# Nanobody substitutions against a thioesterase domain-containing protein

The target was a thioesterase domain-containing protein from an Acidimicrobiia bacterium.

Target sequence: MSERGRLGAPNLLPPALDVSYDADDLGHPTVTAVVCLDEAYQGPPGNVHGGYLAAMFDNLLGVLPYRLTGKKGAFTGRLTVRYRALTPLNAELVLTGRLTDVRSRRVTAAGQCHVDGRLTAEAEALFVRPAAERS

Starting nanobody, numbered sequentially along the chain: QVQLQESGGGLVQPGGSLRLSCAASGDVDSIVVMGWYRQSPGKQRELVATIYKYFVEKHVYSVKGRFTISRENAKNAWYLQMNSLKPEDTGVYYCHAVDDDLDESWGQGTQVTVSS

Predicted starting complex, target first:
């Protein structure tokens, strides 16, 4: 009996997201993307694989520290995703994110995924800008 | 390095108004977040209002619409207009800045006291 196996599905890149920027009622920066995923992104039958939702949240929320500073170089230190319901394939997904805090070299953000106004997933992220290393 | 200096605090009667000023010096072109925090006795410091340089600029209203932050780009200064002041607004008000490396700077604080 083999002691080895294969994990995972064929590699796909997460879809590119076209984003728009605004601010919430408290003036905190927000970002929104609308996307529809076909069967190439399936996890549970008829529904989006949770890993792609996580990757989309990482990309969506990660634009906030870049937009905030005009600089690259803030990296994901933590991403937490809560899956509240299955996210259907072939449906319009509304992904939203907002900046929640800016502290010394760190930015936190929160995100949500809605389908027809129903929350299916949400995320919290921590982005870290490392201090310059000694040259 | 960015240095911040608050001014404009003081004693005011309930219902009155006060305008706090924050003057920035040093590497002021690097500032991307400008804001105000306050700390009431026995409580943690809390955000009052903030402006983000690269996002769609909206007037950020806080404390049930009574406080407004604004900035004066030519002087590297920002202000907190406080209207309809209540005793619960009493505390130390700190200006706050974050630069484009996400390093933050704080002022020393200015006391605001709202009392009959």

All structures and binding outcomes described here were computed rather than measured.

## The CDR2 and CDR3 loops

The Y52A/L102K/E104N mutant was predicted to lose much of its affinity. Binder Tyr52 had rested against target His28, Pro29, Leu68 and Leu99, while binder Leu102 lay among target Thr69, Arg105, Val107 and Arg129. The mutant could not be placed reliably, but removing a ring and charging a nonpolar contact plausibly weakened both patches.

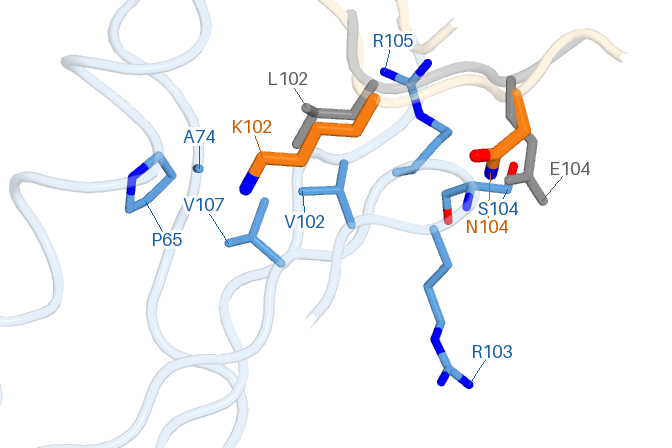
L102K and E104N overlaid on the earlier pose near target Arg103, Arg105 and Val107, with old side chains gray, new ones orange and target residues blue. Each close-up shows one of several predicted models, with close polar atoms joined by dashes; the text goes by what most predictions agree on, which may be fewer bonds.

For the binder carrying Y52R/F55A/D100E, modelled association was strongly disfavored relative to the starting design. Binder Phe55 had covered target Pro29, Leu64, Arg67 and Leu68. No dependable complex emerged, perhaps because this largely nonpolar surface lost both that ring and binder Tyr52.

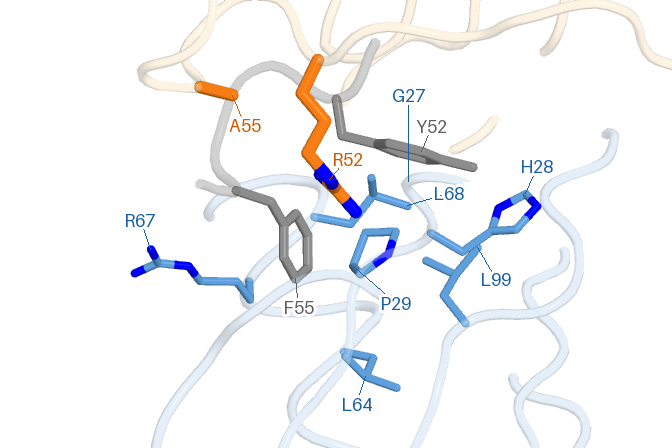
Y52R and F55A overlaid on the earlier pose near target Pro29, Leu64 and Leu68.

Y54R/K58R/L102E was, by prediction, probably a far worse binder. Binder Lys58 had formed a salt bridge with target Asp22, and binder Tyr54 had touched target Leu68 and Thr69. The new contacts were uncertain, although burying a glutamate beside target Val107 would likely be costly.

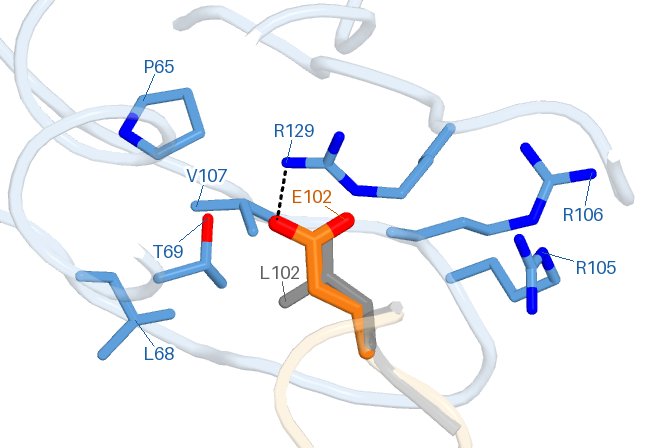
L102E among target Thr69, Arg105, Val107 and Arg129.

D101S/D103S/E104R, when placed in the starting design, shifted computed binding very unfavorably. Binder Asp101 had paired with target Lys71 and Arg129, and binder Asp103 with target Arg105. No trustworthy geometry resulted; replacing these acids and adding an arginine may have spoiled the charge match with this basic region.

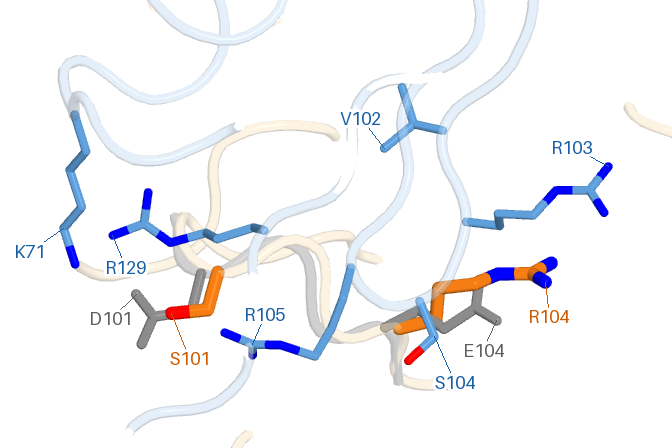
E104R and D101S overlaid on the earlier pose near target Lys71, Arg103 and Arg129.

The predicted affinity of T50E/Y52R seemed far lower than that of the starting design. Binder Thr50 had only grazed target His28, so losing the broad contact of binder Tyr52 was the likelier cause. With no reliable structure and both changed together, that remained an inference.

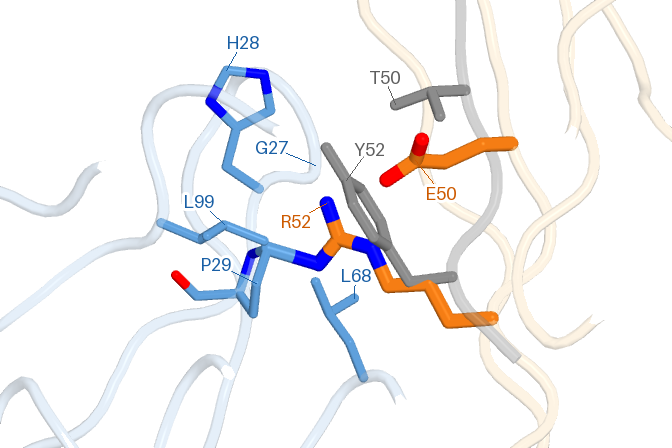
Y52R and T50E near target His28, Pro29 and Leu99.

The binder bearing F55S/K58F/E104Y was expected to engage the target much less tightly than the starting design did. Its placement was unresolved. Serine presumably could not cover target Leu64 and Leu68 as binder Phe55 had, and phenylalanine at binder position 58 could not form a salt bridge with target Asp22.

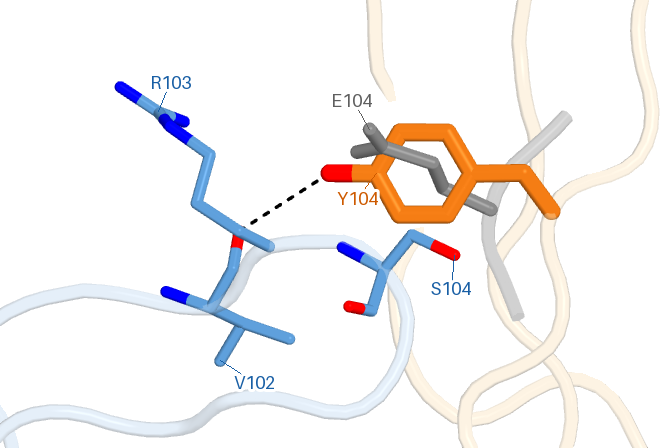
E104Y beside target Val102, Arg103 and Ser104.

## Around target Leu68 and Val102

The Y54S/H96K/E104G mutant lost predicted affinity. Binder Tyr54 had made a backbone hydrogen bond to target Arg67 and leaned on target Leu68 and Thr69, whereas serine merely brushed that arginine. Binder Gly104 gave up contact with target Arg103 and Ser104, and binder Lys96 stayed peripheral, suggesting that nothing replaced the lost packing.

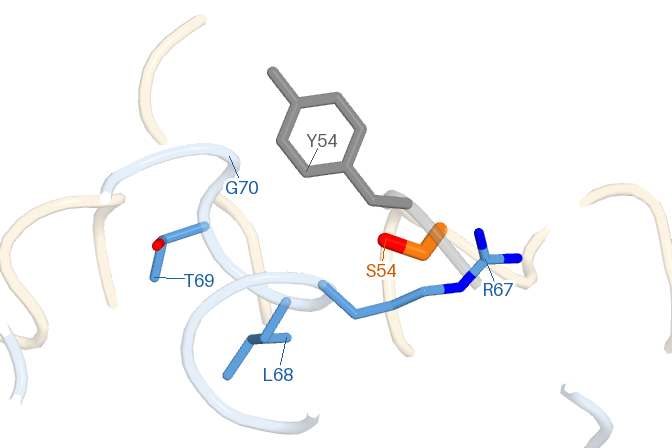
Y54S beside target Arg67, Leu68 and Thr69.

With Y54K/V98K, computed association was heavily disfavored relative to the starting design. Binder Val98 had made a nonpolar contact with target Val102. No convincing complex was obtained, but lysines may have been poor partners for target Val102 and Leu68, each of which adjoins an arginine.

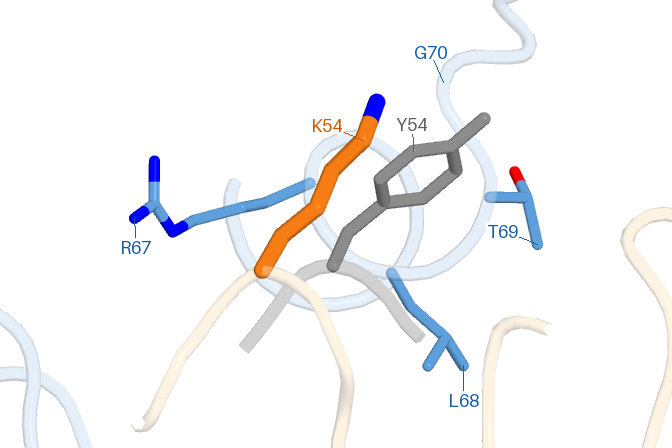
Y54K beside target Arg67, Leu68 and Thr69.

The prediction marked V33Y/Y52H as probably a worse binder. Binder Tyr33 kept the valine's contact with target Leu68, reached target Val102 and hydrogen-bonded to target His28, but binder His52 retained only target Leu68. Binder Leu47 and Thr50 gained contacts with target Leu26, while the hydrogen bond to target Arg67 and the salt bridge to target Asp22 disappeared. The additions apparently did not repay the loosening of CDR2.

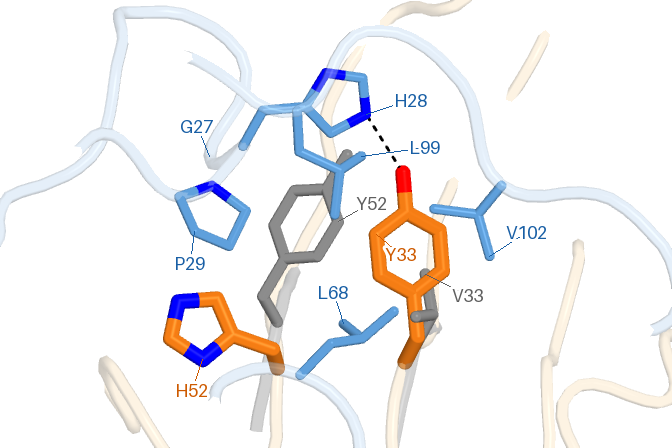
Y52H and V33Y near target His28, Leu68 and Val102.

Introducing V32I/L102I/E104S shifted modelled binding sharply for the worse. Binder Val32 had touched target Leu68, and binder Leu102 had shared a backbone hydrogen bond with target Arg105. Isoleucine branches closer to the backbone and might have fitted poorly at 102, but without a dependable structure the size of the loss went unexplained.

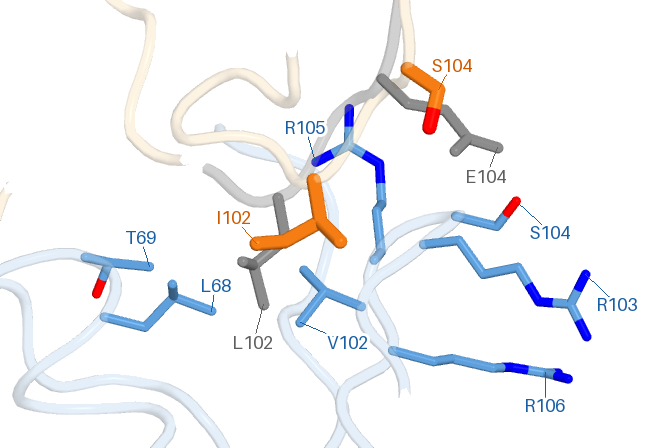
L102I and E104S near target Thr69, Arg103 and Arg105.

## Binder position 50 and the CDR3 aspartates

For T50S/Y52N/D103A, computed affinity appeared much lower than that of the starting design. The mutant had no well-defined binding position. Asparagine was probably too small and polar to replace binder Tyr52 against target Pro29 and Leu99, and alanine could not keep the salt bridge to target Arg105.

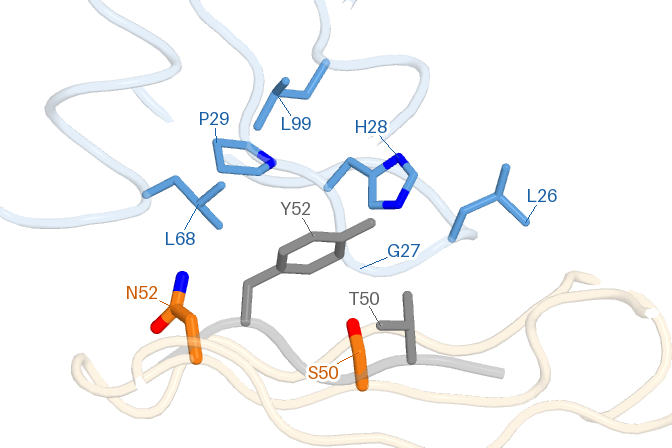
Y52N and T50S near target His28, Pro29 and Leu99.

The binder bearing T50N/D100W was predicted to engage the target more tightly than the starting design did, and became the best design so far. Binder Asn50 lost the threonine's faint contact with target His28. Binder Trp100 gave up the salt bridge to target Lys71 but still lay against that residue. An indole can pack well along a lysine side chain, which may have helped, though neither substitution was tested alone.

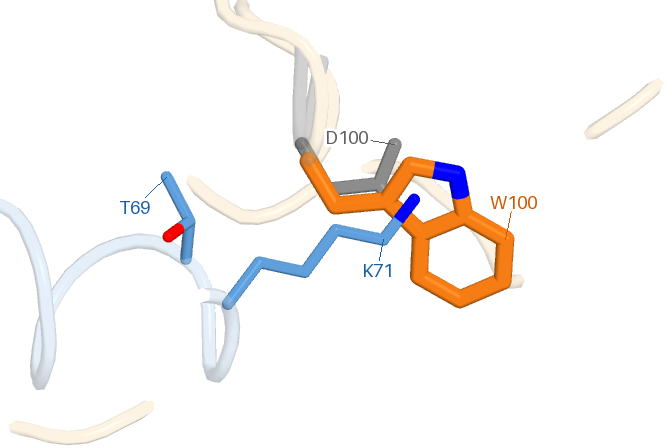
D100W beside target Thr69 and Lys71.

## Binder Tyr54, Phe55 and Leu102

The Y54N/F55N/L102W mutant of this new design suffered a large predicted loss of affinity. Its contacts could not be established. The asparagines removed rings that had met the target helix around Arg67, while tryptophan may have been too bulky for the leucine's place beside target Val107.

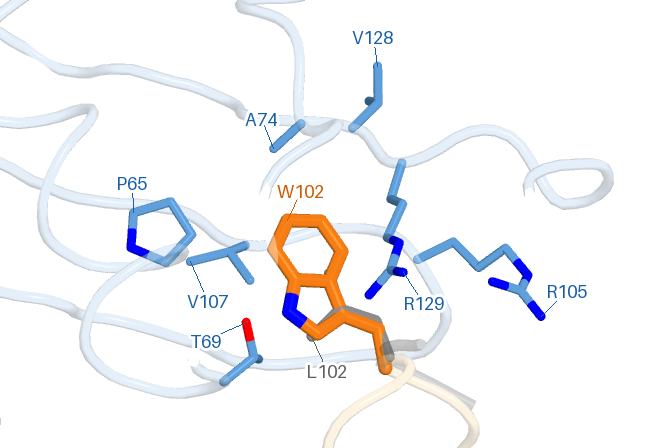
L102W among target Thr69, Arg105, Val107 and Arg129.

For the binder carrying L102V/D103N, modelled association was greatly disfavored relative to the best design so far. These conservative substitutions left no credible complex. Valine has a shorter reach toward target Thr69 and Val107, and asparagine lacks the charge that paired with target Arg105; either could have mattered.

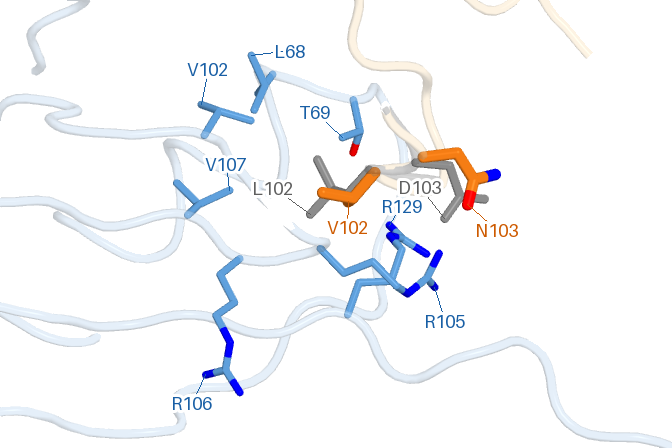
L102V and D103N overlaid on the earlier pose near target Thr69, Arg105 and Val107.

Y54E/F55Y/V56A was probably neutral for predicted binding, and was not carried forward. Binder Glu54 exchanged a backbone hydrogen bond to target Arg67 for a salt bridge. Binder Tyr55 kept target Pro29 but left the helix for target Asp22 and Ala23, hydrogen-bonding to the Asp22 backbone, and binder Ala56 shed only marginal contacts. Binder Tyr52 and Trp100 also picked up target His28 and Thr69, respectively, so gains and losses may have balanced.

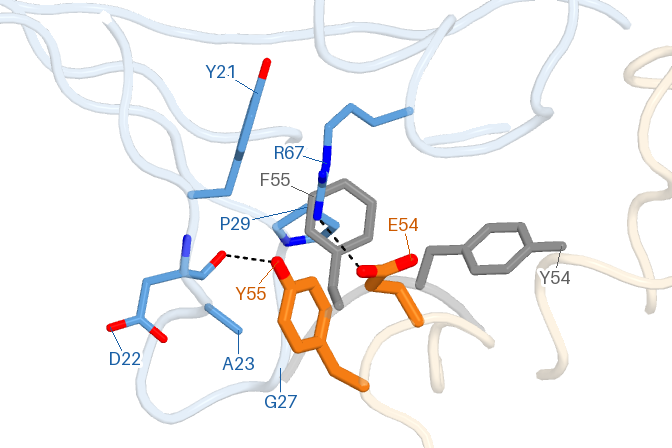
F55Y and Y54E near target Asp22, Pro29 and Arg67, with the old binder overlaid on the new pose.

## CDR3 and the target's basic residues

W100D/D101W/E104D, when placed in the best design so far, shifted computed binding favorably and was kept. Binder Asp100 regained its salt bridge with target Lys71. Binder Trp101 surrendered the aspartate's salt bridge to that lysine and its backbone hydrogen bond to target Arg105, instead lying against target Lys71, Arg129 and Arg134. Binder Asp104 still met target Arg103 and the Ser104 backbone, without the glutamate's salt bridge to Arg103.

Elsewhere, binder Asp99 gained a salt bridge to target Arg134 and binder Val60 reached target Gly27. An aromatic ring flanked by acids plausibly suited these long cationic side chains, although no substitution could be credited individually.

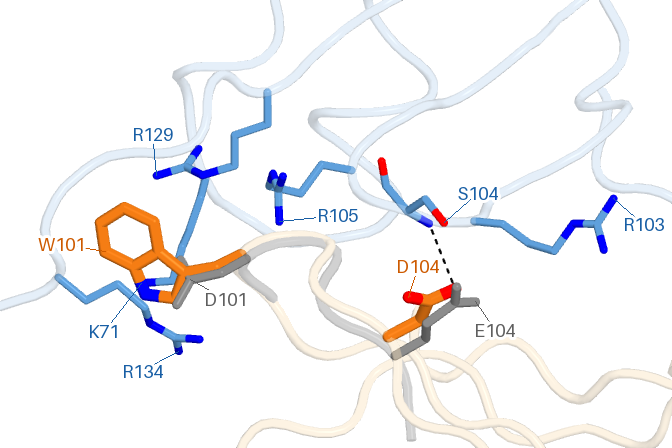
D101W and E104D near target Lys71, Arg103, Arg129 and Arg134.

## The whole interface

The best design overall carried T50N/D101W/E104D relative to the start. It was predicted to bind far better than the starting nanobody, with moderate confidence in the modelled interface.

Final sequence: QVQLQESGGGLVQPGGSLRLSCAASGDVDSIVVMGWYRQSPGKQRELVANIYKYFVEKHVYSVKGRFTISRENAKNAWYLQMNSLKPEDTGVYYCHAVDDWLDDSWGQGTQVTVSS

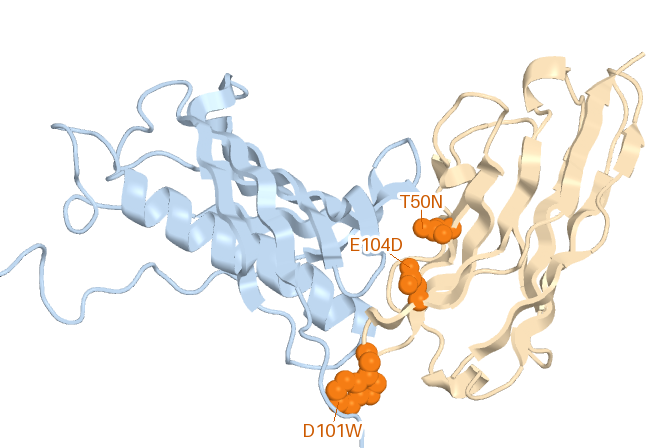
The final complex, with the target pale blue, the binder pale orange and the side chains of T50N/D101W/E104D as orange spheres.

Because every mutant combined substitutions, the preferences of individual positions remained inferences. The predictions favored aromatic rings at binder positions 52 and 55, over the target surface formed by Pro29, Leu64, Leu68 and Leu99, and leucine at binder position 102, beside target Thr69 and Val107. Every mutant that replaced binder Tyr52 or Leu102 fared worse. Tyrosine at binder position 55 was tolerated in combination with glutamate at 54 and alanine at 56.

Against the target's basic residues, the predictions favored aspartates at binder positions 99, 100, 103 and 104 around a tryptophan at 101. They disfavored combinations that added positive charge to CDR3 or binder positions 52 and 54, neutralized binder Asp103, or put small side chains in place of the rings at 52 and 55.